Side-chain substitutions in an antibody Fv against a HicA family toxin

The surface this antibody covers is a patch of strands, loops and a helix end, where hydrophobic side chains and exposed backbone lie among charged groups. It belongs to a HicA family toxin of a type II toxin-antitoxin system from Halobacteria.

Target sequence: MADPLRADAGELTAEEILTALHDGRRVIVKTEMLGSKHEITLRHDGGVYYCDTPTTLHKHESTEEMRQCIQNQGYAAD

Starting Fv: VH: QVQLVQSGAEVKKPGASVKVSCKAFGYNFLASLIHWVRQAPGQGLEWVGWILINNGDTRYAQKFQGRVTMTRDTSISTAYMELSRLRSDDTAVYYCARANKLAEGRFNSWGQGTMVTVSS VL: DIQMTQSPSSVSASVGDRVTIACQASQYIDDELNWYQQRPGKAPQLLIYKASSLHSGVPSRFSGSGSGTDFTLTINSLQPEDFATYYCQQYYSLPLTFGGGTKLEIK

Structure prediction before any mutation:
């Protein structure tokens, strides 16, 4: 039960996020939208990566698919 | 590395239109917004509006509503701002700036600016 | 619209000095305030976001504080490259608005 890694959206690279997930840490991404703040949790559990979008929970079983999720949703730096 | 490269300087007459381009390099263009900000000579910064790249949604400052149009072409990673019915007080450097779509107001990277001069 | 008021409009200081710049919002904006540095003839660059978070690559001599309506940018041990104009910018609501700027000049 590793402590989560907390970061602002765009603060960490996709590789930093993936490394933390591989190490068994949850990654909590803080969003900074007009007057509103939210947290999104990314995790790797039981061989499955989870990429939680505002409308849908995405599941991925490959690192490349998870990287695409992280990049397309704006969780990571470029 | 992230880079925004804008089109070259423009000289226009009152009543004309100008279209400034902003080509993005080194990041996921679809996961971002492009803001447009202008700066009149010797003056401060003024927000013109934004475009959300993934779907093309726009928001404009009220003073530009009806005169400005922001578009993008995702196939060439380029955003555009068109300002019509130009007048002398539109003379300014126009910047594009990138924000992450989950941190909309944080302008992480700026283009080099495009000088638009409106004179007779 | 949320108006952002910066003070002073200009300040003269020497290398090594500690300088503070104030920014006041016309209404509550939580911590949703950024600071930018603009050198003459250049585009602005992000220094601080969310009132106090240091942007990547920005020297630690820069710091920000405040919430609600009153905010401060502090530069400890001023360096020659810090002579520029500084802008605050709120992102609490649209339209996004900037302070009028503070020009930092060498004494």
């Amino acid at each position: 039960m590793a402590d989560p890694l907390r970061a602002d959206a765009g603060e960490l690279t996709a590789e930093e996020i993936l490394t933390a997930l591989h190490d068994g840490r949850r990654v909590i991404v803080k969003t900074e939208m007009l007057g509103s703040k939210h947290e999104i949790t990314l995790r790797h559990d039981g061989g499955v990566y989870y990429c939680d979008t505002p409308t849908t929970l995405h599941k991925h079983e490959s690192t490349e698919e998870m990287r695409q999720c992280i990049q397309n949703q704006g969780y990571a730096a470029d | 590395q992230v880079q925004l490269v804008q089109s070259g300087a423009e000289v226009k007459k009152p009543g004309a239109s100008v279209k400034v381009s902003c080509k993005a390099f080194g990041y996921n263009f679809l996961a971002s917004l492009i803001h447009w900000v202008r700066q009149a000579p010797g003056q401060g910064l003024e927000w013109v509006g934004w475009i959300l790249i993934n779907n093309g949604d726009t928001r404009y400052a009220q003073k530009f509503q009806g005169r400005v149009t922001m578009t993008r072409d995702t196939s060439i990673s380029t955003a555009y701002m068109e300002l019509s019915r130009l007048r002398s007080d539109d003379t300014a450097v126009y910047y594009c700036a990138r924000a992450n779509k989950l941190a909309e107001g944080r302008f992480n990277s700026w283009g080099q600016g495009t000088m638009v001069t409106v004179s007779s | 619209d949320i108006q952002m008021t910066q003070s002073p409009s200009s300040v003269s200081a020497s290398v090594g000095d500690r300088v503070t710049i104030a920014c006041q919002a016309s209404q509550y904006i939580d911590d949703e305030l950024n600071w930018y540095q603009q050198r003459p003839g250049k585009a602005p660059q992000l220094l601080i976001y969310k009132a106090s978070s240091l942007h990547s690559g920005v020297p630690s001599r820069f710091s920000g504080s405040g919430s609600g309506t009153d905010f401060t940018l502090t530069i400890n041990s001023l360096q020659p490259e810090d002579f520029a104009t500084y802008y605050c910018q709120q992102y609490y609501s649209l339209p996004l608005t900037f302070g009028g700027g503070t020009k930092l000049e060498i004494k």

Every structure here, and every judgement about binding, comes from computation rather than measurement. Antibody residues are marked VH or VL, and numbering is sequential along each chain. Each design is made from the template, meaning the best design so far, and compared with it.

1. Does VH Leu102His enhance affinity, reduce it or leave it alone? It reduces predicted affinity sharply. In the template, this CDR-H3 leucine rests against target Ala9, Thr31, Gly74 and Tyr75, while its backbone hydrogen-bonds to that of target Glu32. A polar ring plausibly suits this niche poorly, but the variant has no reliable pose to inspect.

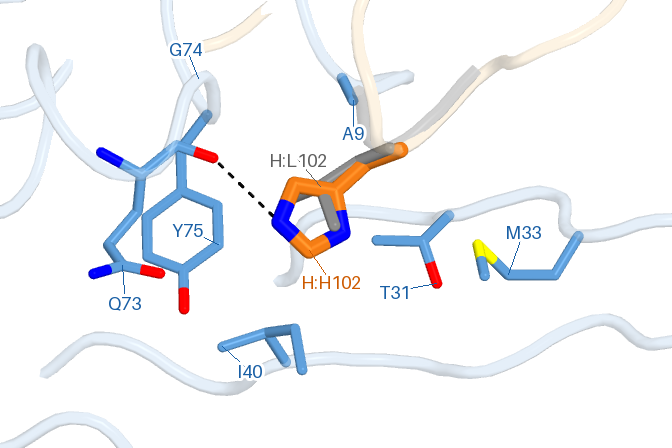
VH Leu102His, with the old side chain gray, the new one orange, and target residues including Ala9, Thr31 and Tyr75 blue. Here and below, any dashes link polar atoms that lie close in one sampled model; the text goes by what most predictions agree on, which may be fewer bonds.

2. Is binding lost with VH Tyr27Arg and VH Leu102Tyr? Yes, predicted binding declines steeply. VH Tyr27, in CDR-H1, lies against target Asp78, which an arginine could in principle pair with, while tyrosine asks the leucine's niche to take a much larger group. The new pose is uncertain, and neither substitution can be blamed alone.

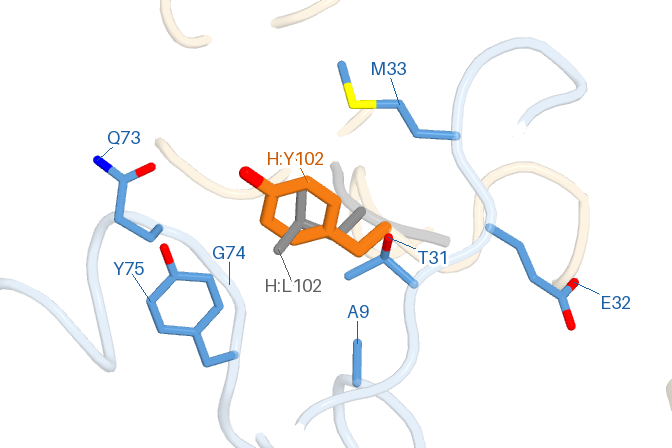
VH Leu102Tyr beside target Ala9, Thr31, Gly74 and Tyr75.

3. Suppose we introduce VH Arg106Trp: what happens to binding? It is expected to weaken greatly. This CDR-H3 arginine forms a salt bridge with target Glu32 and a hydrogen bond to the backbone of target Ala9. Tryptophan brings bulk without charge, so it cannot keep the bridge, and no trustworthy pose emerges.

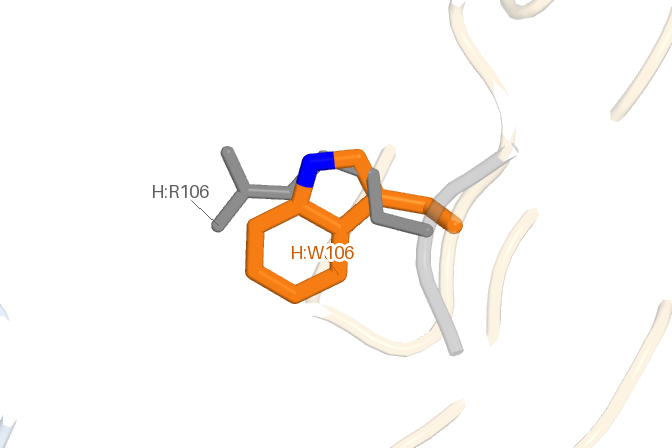
VH Arg106Trp, with the old binder laid onto the new pose and no target residue near enough to draw.

4. Where does a design with VL Asp30Lys and VL Tyr91Arg rank against the template? Far below it in predicted binding. VL Asp30, in CDR-L1, pairs with target Lys37, and VL Tyr91, in CDR-L3, lies against target Glu32 and hydrogen-bonds to it. The new lysine may repel target Lys37, and arginine may fit badly in the ring's place, but the pose is unresolved and the effects cannot be separated.

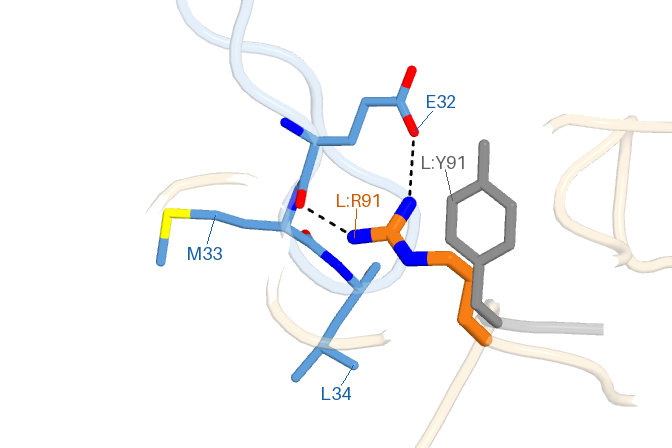
VL Tyr91Arg near target Glu32, Met33 and Leu34.

5. What verdict would you give VH Arg106Asn? Very unfavourable; predicted binding drops a long way. Asparagine is polar, but short and neutral, so it cannot replace the salt bridge to target Glu32. The pose is again unreliable. With both a large and a small neutral residue faring badly, this position seems to need charge, reach or both.

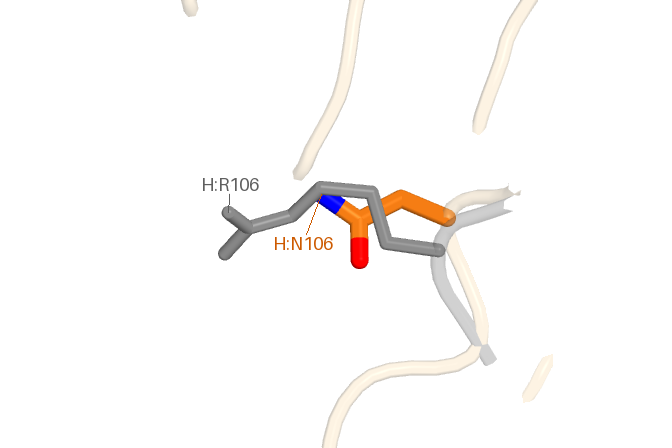
VH Arg106Asn, with the old binder overlaid on the new pose and no target residue close enough to show.

6. Is VH Leu102Thr enhancing, reducing or neutral for affinity? Reducing, in the prediction, though less severely than histidine. Threonine is shorter and more polar, and probably cannot fill the space between target Ala9, Thr31 and Tyr75. No dependable pose confirms this, and the starting Fv remains the template.

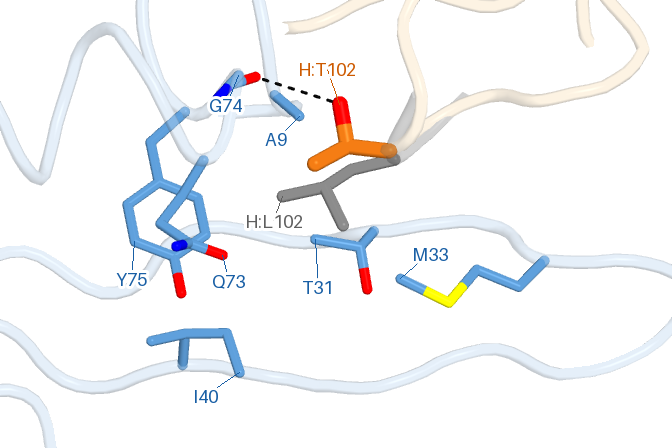
VH Leu102Thr among target Ala9, Thr31, Met33 and Tyr75.

7. Do VH Ala103Val and VH Glu104Val together cost binding? No, predicted binding is gained. In CDR-H3, VH Ala103 only grazes target Glu32, whereas valine settles against target Ala9. VH Val104 keeps the glutamate's contact with target Met33 and adds contact with target Leu34 and a backbone hydrogen bond to target Glu32. Nearby, VH Arg106 trades its bond to target Ala9 for a salt bridge with target Asp8, and VL Tyr49 shifts from target Asp8 to Glu11, although VL Asp31 now nears the like charge of target Glu32. Nonpolar, strand-favouring valines plausibly suit this stretch of target strand. The pair shares the credit and enters the template.

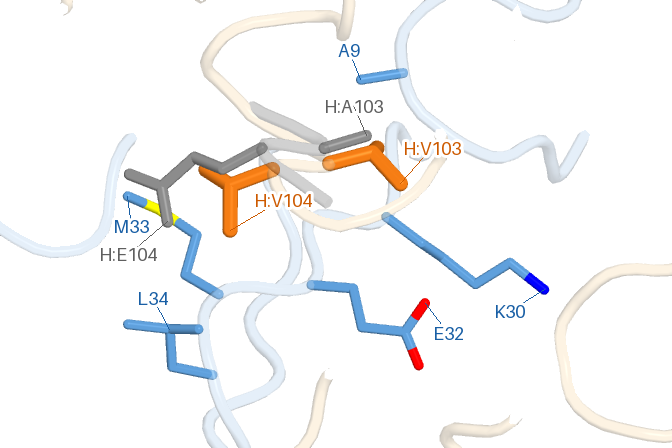
VH Ala103Val and VH Glu104Val with target Ala9, Glu32, Met33 and Leu34.

8. If we now make VH Leu102Thr and VH Val103Tyr, what becomes of binding? It is predicted to weaken greatly. Both template residues touch target Ala9, and the variant cannot be placed with confidence. Threonine is already unfavourable alone on the earlier template, and a bulky tyrosine next door may add crowding.

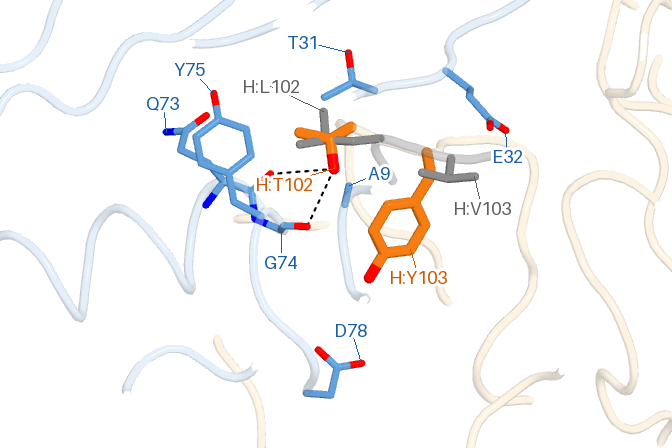
VH Leu102Thr and VH Val103Tyr near target Ala9, Thr31 and Tyr75.

9. How should VH Val103Ser with VH Val104Met be ranked? Far below the template in modelled binding. Methionine keeps the backbone bond to target Glu32 and the contacts with target Met33 and Leu34, but serine only skims target Ala9 and Glu32. Links from VH Arg106 to target Glu32, VL Tyr49 to target Glu11 and VL Tyr92 to target Gly35 also vanish. The contacts cast suspicion on serine, though this design does not isolate it.

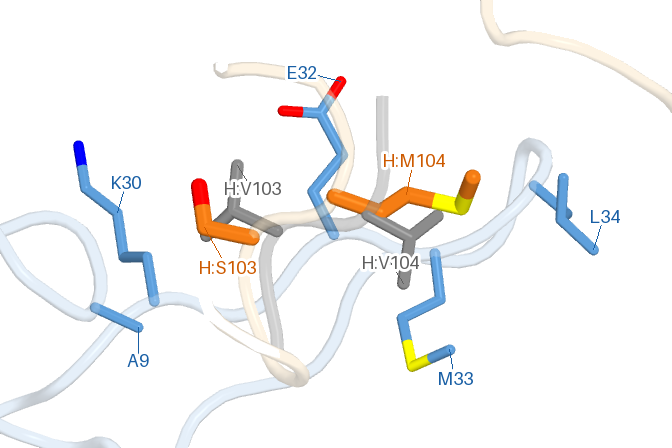
VH Val103Ser and VH Val104Met beside target Ala9, Glu32, Met33 and Leu34.

10. What is your verdict on VL Glu32Ser? Favourable; predicted binding goes up. This CDR-L1 glutamate touches target Gly35 and Lys37 and hydrogen-bonds to the glycine's backbone, but it also sits near the target's own Glu32. Serine makes hardly any contact, and the backbone pairing with target Gly35 passes from VL Tyr92 to VL Tyr91. Relief of charge repulsion probably outweighs the lost contacts, and the serine joins the template.

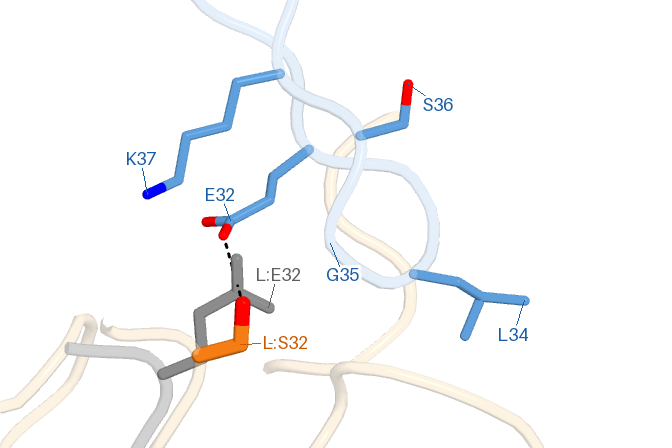
VL Glu32Ser with target Glu32, Gly35 and Lys37.

11. How would you categorise the effect of VH Leu102Phe on affinity? As strongly reducing, by prediction. Phenylalanine keeps the leucine's contacts and also reaches target Ile40 and Gln73. However, VH Lys101 loses its hydrogen bond to target Asn72, and VL Tyr91 loses its bond to target Gly35. The ring may be too large, gaining contact while displacing other parts of the interface.

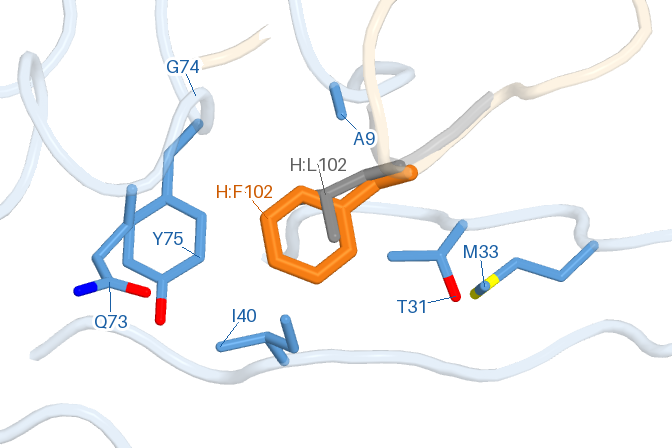
VH Leu102Phe among target Ala9, Thr31, Ile40, Gln73 and Tyr75.

12. Is binding lost with VH Asn100His and VL Lys50Asp? Yes, computed binding falls heavily. In CDR-H3, histidine preserves the asparagine's contact with target Ala9 and its hydrogen bond to target Gly74. In CDR-L2, aspartate gives up a salt bridge with target Asp8 and puts negative charge near target Glu32. VH contacts with target Gln71, Gln73 and Asp78 are lost too. Charge reversal beside an acidic surface is the likelier cause, but it is not tested alone.

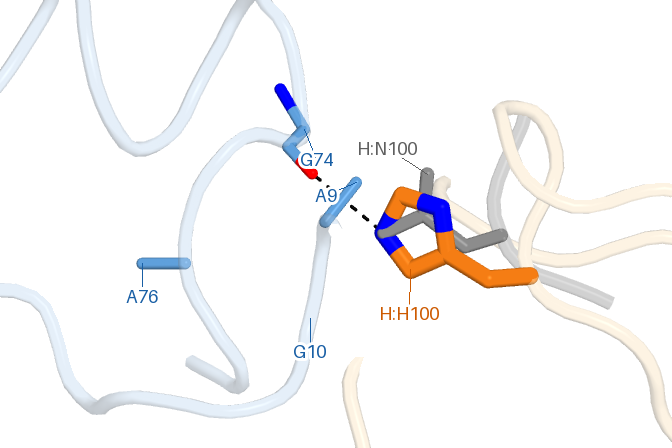
VH Asn100His near target Ala9, Gly10, Gly74 and Ala76.

13. Suppose the binder carries VH Lys101Thr: what would binding do? It is expected to change very little. This CDR-H3 lysine hydrogen-bonds to the backbone of target Asn72 and leans on target Gln73, whereas threonine only brushes the surface. Those contacts seem dispensable, so the lost Asn72 bond alone is unlikely to explain the phenylalanine result. The template keeps its lysine.

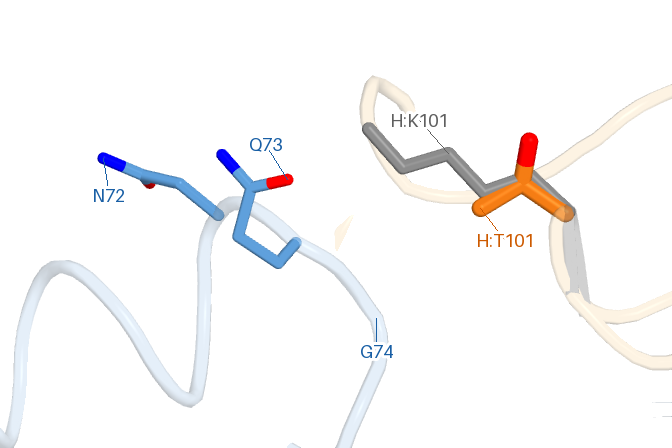
VH Lys101Thr beside target Asn72, Gln73 and Gly74.

14. Where would you rank VH Val104Met with VH Gly105Ser? Level with the template in predicted binding, so neither is carried forward. Like valine, methionine bonds through its backbone to target Glu32 and covers target Met33 and Leu34. Neither glycine nor serine at VH position 105 makes lasting contact. This strengthens the case against VH Val103Ser in design 9, although the template and the partner substitution differ.

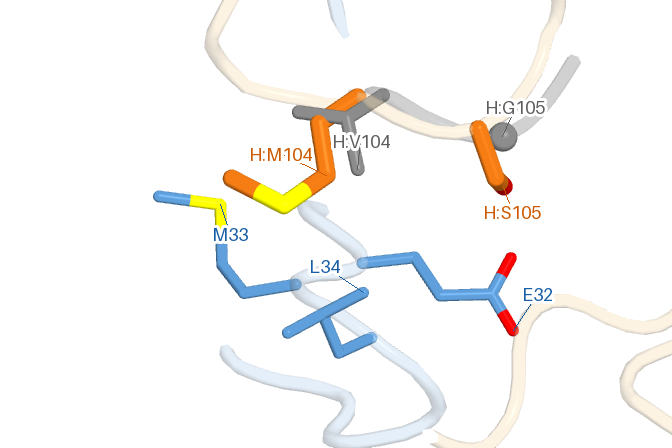
VH Val104Met and VH Gly105Ser with target Glu32, Met33 and Leu34.

15. What verdict does VH Leu102Gly earn? Strongly unfavourable; modelled binding plunges. The backbone bond to target Glu32 survives, but the packing against target Ala9, Thr31, Gly74 and Tyr75 is gone, as is the hydrogen bond from VH Asn100 to target Gly74. Backbone pairing apparently cannot make up for an empty niche, and glycine may also loosen the loop.

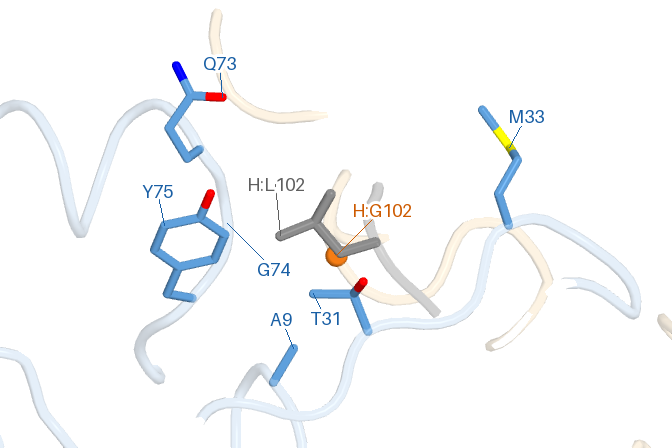
VH Leu102Gly among target Ala9, Thr31, Gly74 and Tyr75.

16. Do VH Val103Lys and VL Leu96Phe raise affinity, lower it or leave it flat? They lower predicted affinity. Lysine keeps contact with target Ala9, reaches target Thr31 and forms a salt bridge with target Asp8, while VL Lys50 loses its own bridge to that residue. In CDR-L3, phenylalanine presses on target Leu34, which the leucine scarcely reaches. The new bridge may merely replace an old one, or the ring may crowd the site; the contacts do not settle it.

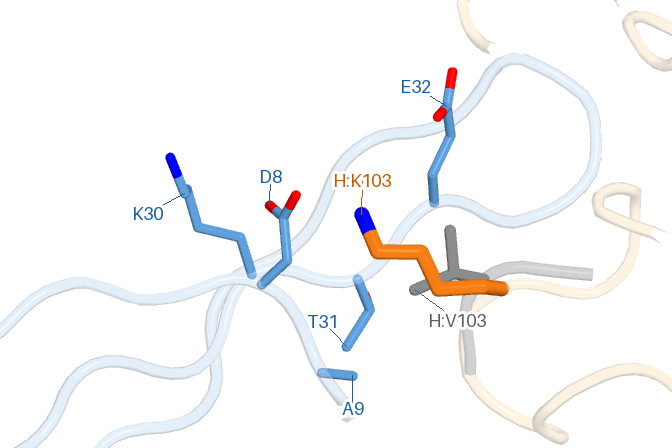
VH Val103Lys near target Asp8, Ala9 and Thr31.

17. Does VL Leu94Met cost binding? No, predicted binding is preserved. Both side chains at this CDR-L3 position lie against target Leu34, as one might expect of similarly sized nonpolar groups. VL Tyr91 loses its backbone bond to target Gly35 without evident penalty, and the template stays as it is.

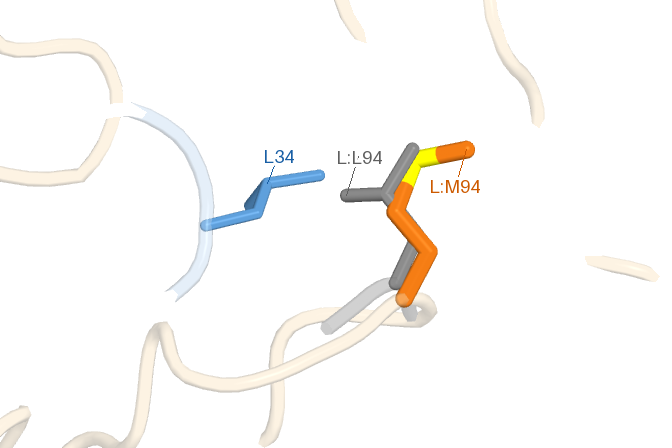
VL Leu94Met beside target Leu34.

18. Suppose we use VL Leu94Ala instead: what happens to binding? It is predicted to improve. Alanine gives up nearly all contact with target Leu34, while VL Tyr92 regains its backbone hydrogen bond to target Gly35, now alongside that of VL Tyr91. A side chain smaller than leucine or methionine may let CDR-L3 sit better against the target loop. The alanine is kept.

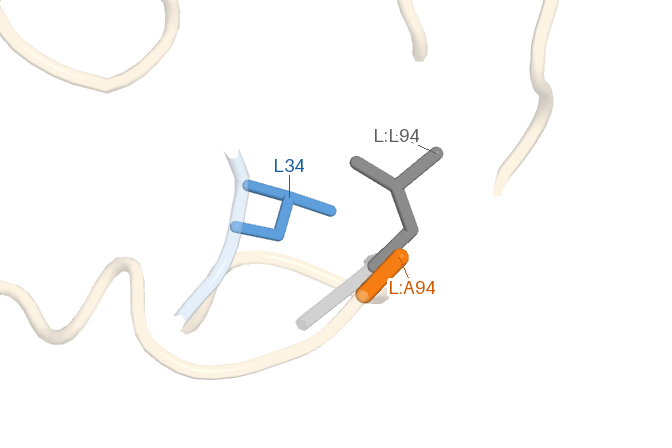
VL Leu94Ala beside target Leu34.

The best design overall carries VH Ala103Val, VH Glu104Val, VL Glu32Ser and VL Leu94Ala. It ranks far above the start in predicted binding, and its interface is modelled with moderate confidence.

Final Fv: VH: QVQLVQSGAEVKKPGASVKVSCKAFGYNFLASLIHWVRQAPGQGLEWVGWILINNGDTRYAQKFQGRVTMTRDTSISTAYMELSRLRSDDTAVYYCARANKLVVGRFNSWGQGTMVTVSS VL: DIQMTQSPSSVSASVGDRVTIACQASQYIDDSLNWYQQRPGKAPQLLIYKASSLHSGVPSRFSGSGSGTDFTLTINSLQPEDFATYYCQQYYSAPLTFGGGTKLEIK

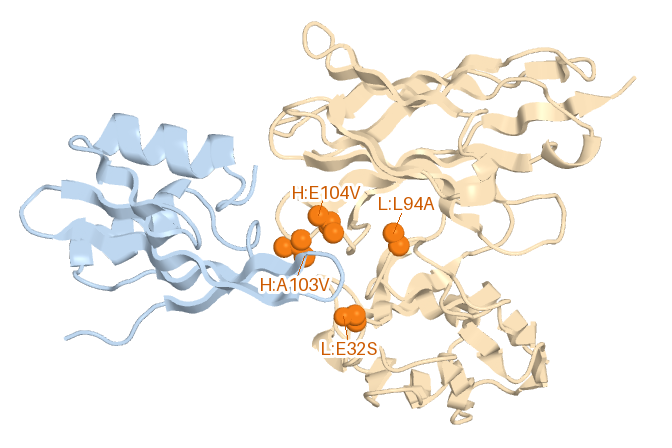
The whole final complex, with the target pale blue, the binder pale orange and the side chains that differ from the start as orange spheres.

What, then, does this target want from a binder? The predictions favour a CDR-H3 whose backbone pairs with target Glu32 and whose nonpolar side chains fit the surface around it. Leucine at VH 102 outranks every smaller, more polar or aromatic replacement tried. Valine is favoured at VH 103, against target Ala9, and valine or methionine at VH 104, against target Met33 and Leu34, although that evidence comes from paired substitutions. VH 101 and 105 appear more tolerant.

Around this core, the predictions favour complementary charge: VH Arg106 facing target Asp8 and Glu11 and, less certainly, VL Lys50 facing target Asp8 and VL Asp30 facing target Lys37. They also favour small residues at VL 32 and 94, with VL Tyr91 and Tyr92 bonding to the backbone of target Gly35. They argue against placing more acid near target Glu32, removing the charge at VH 106, or adding bulk simply to touch more of the target.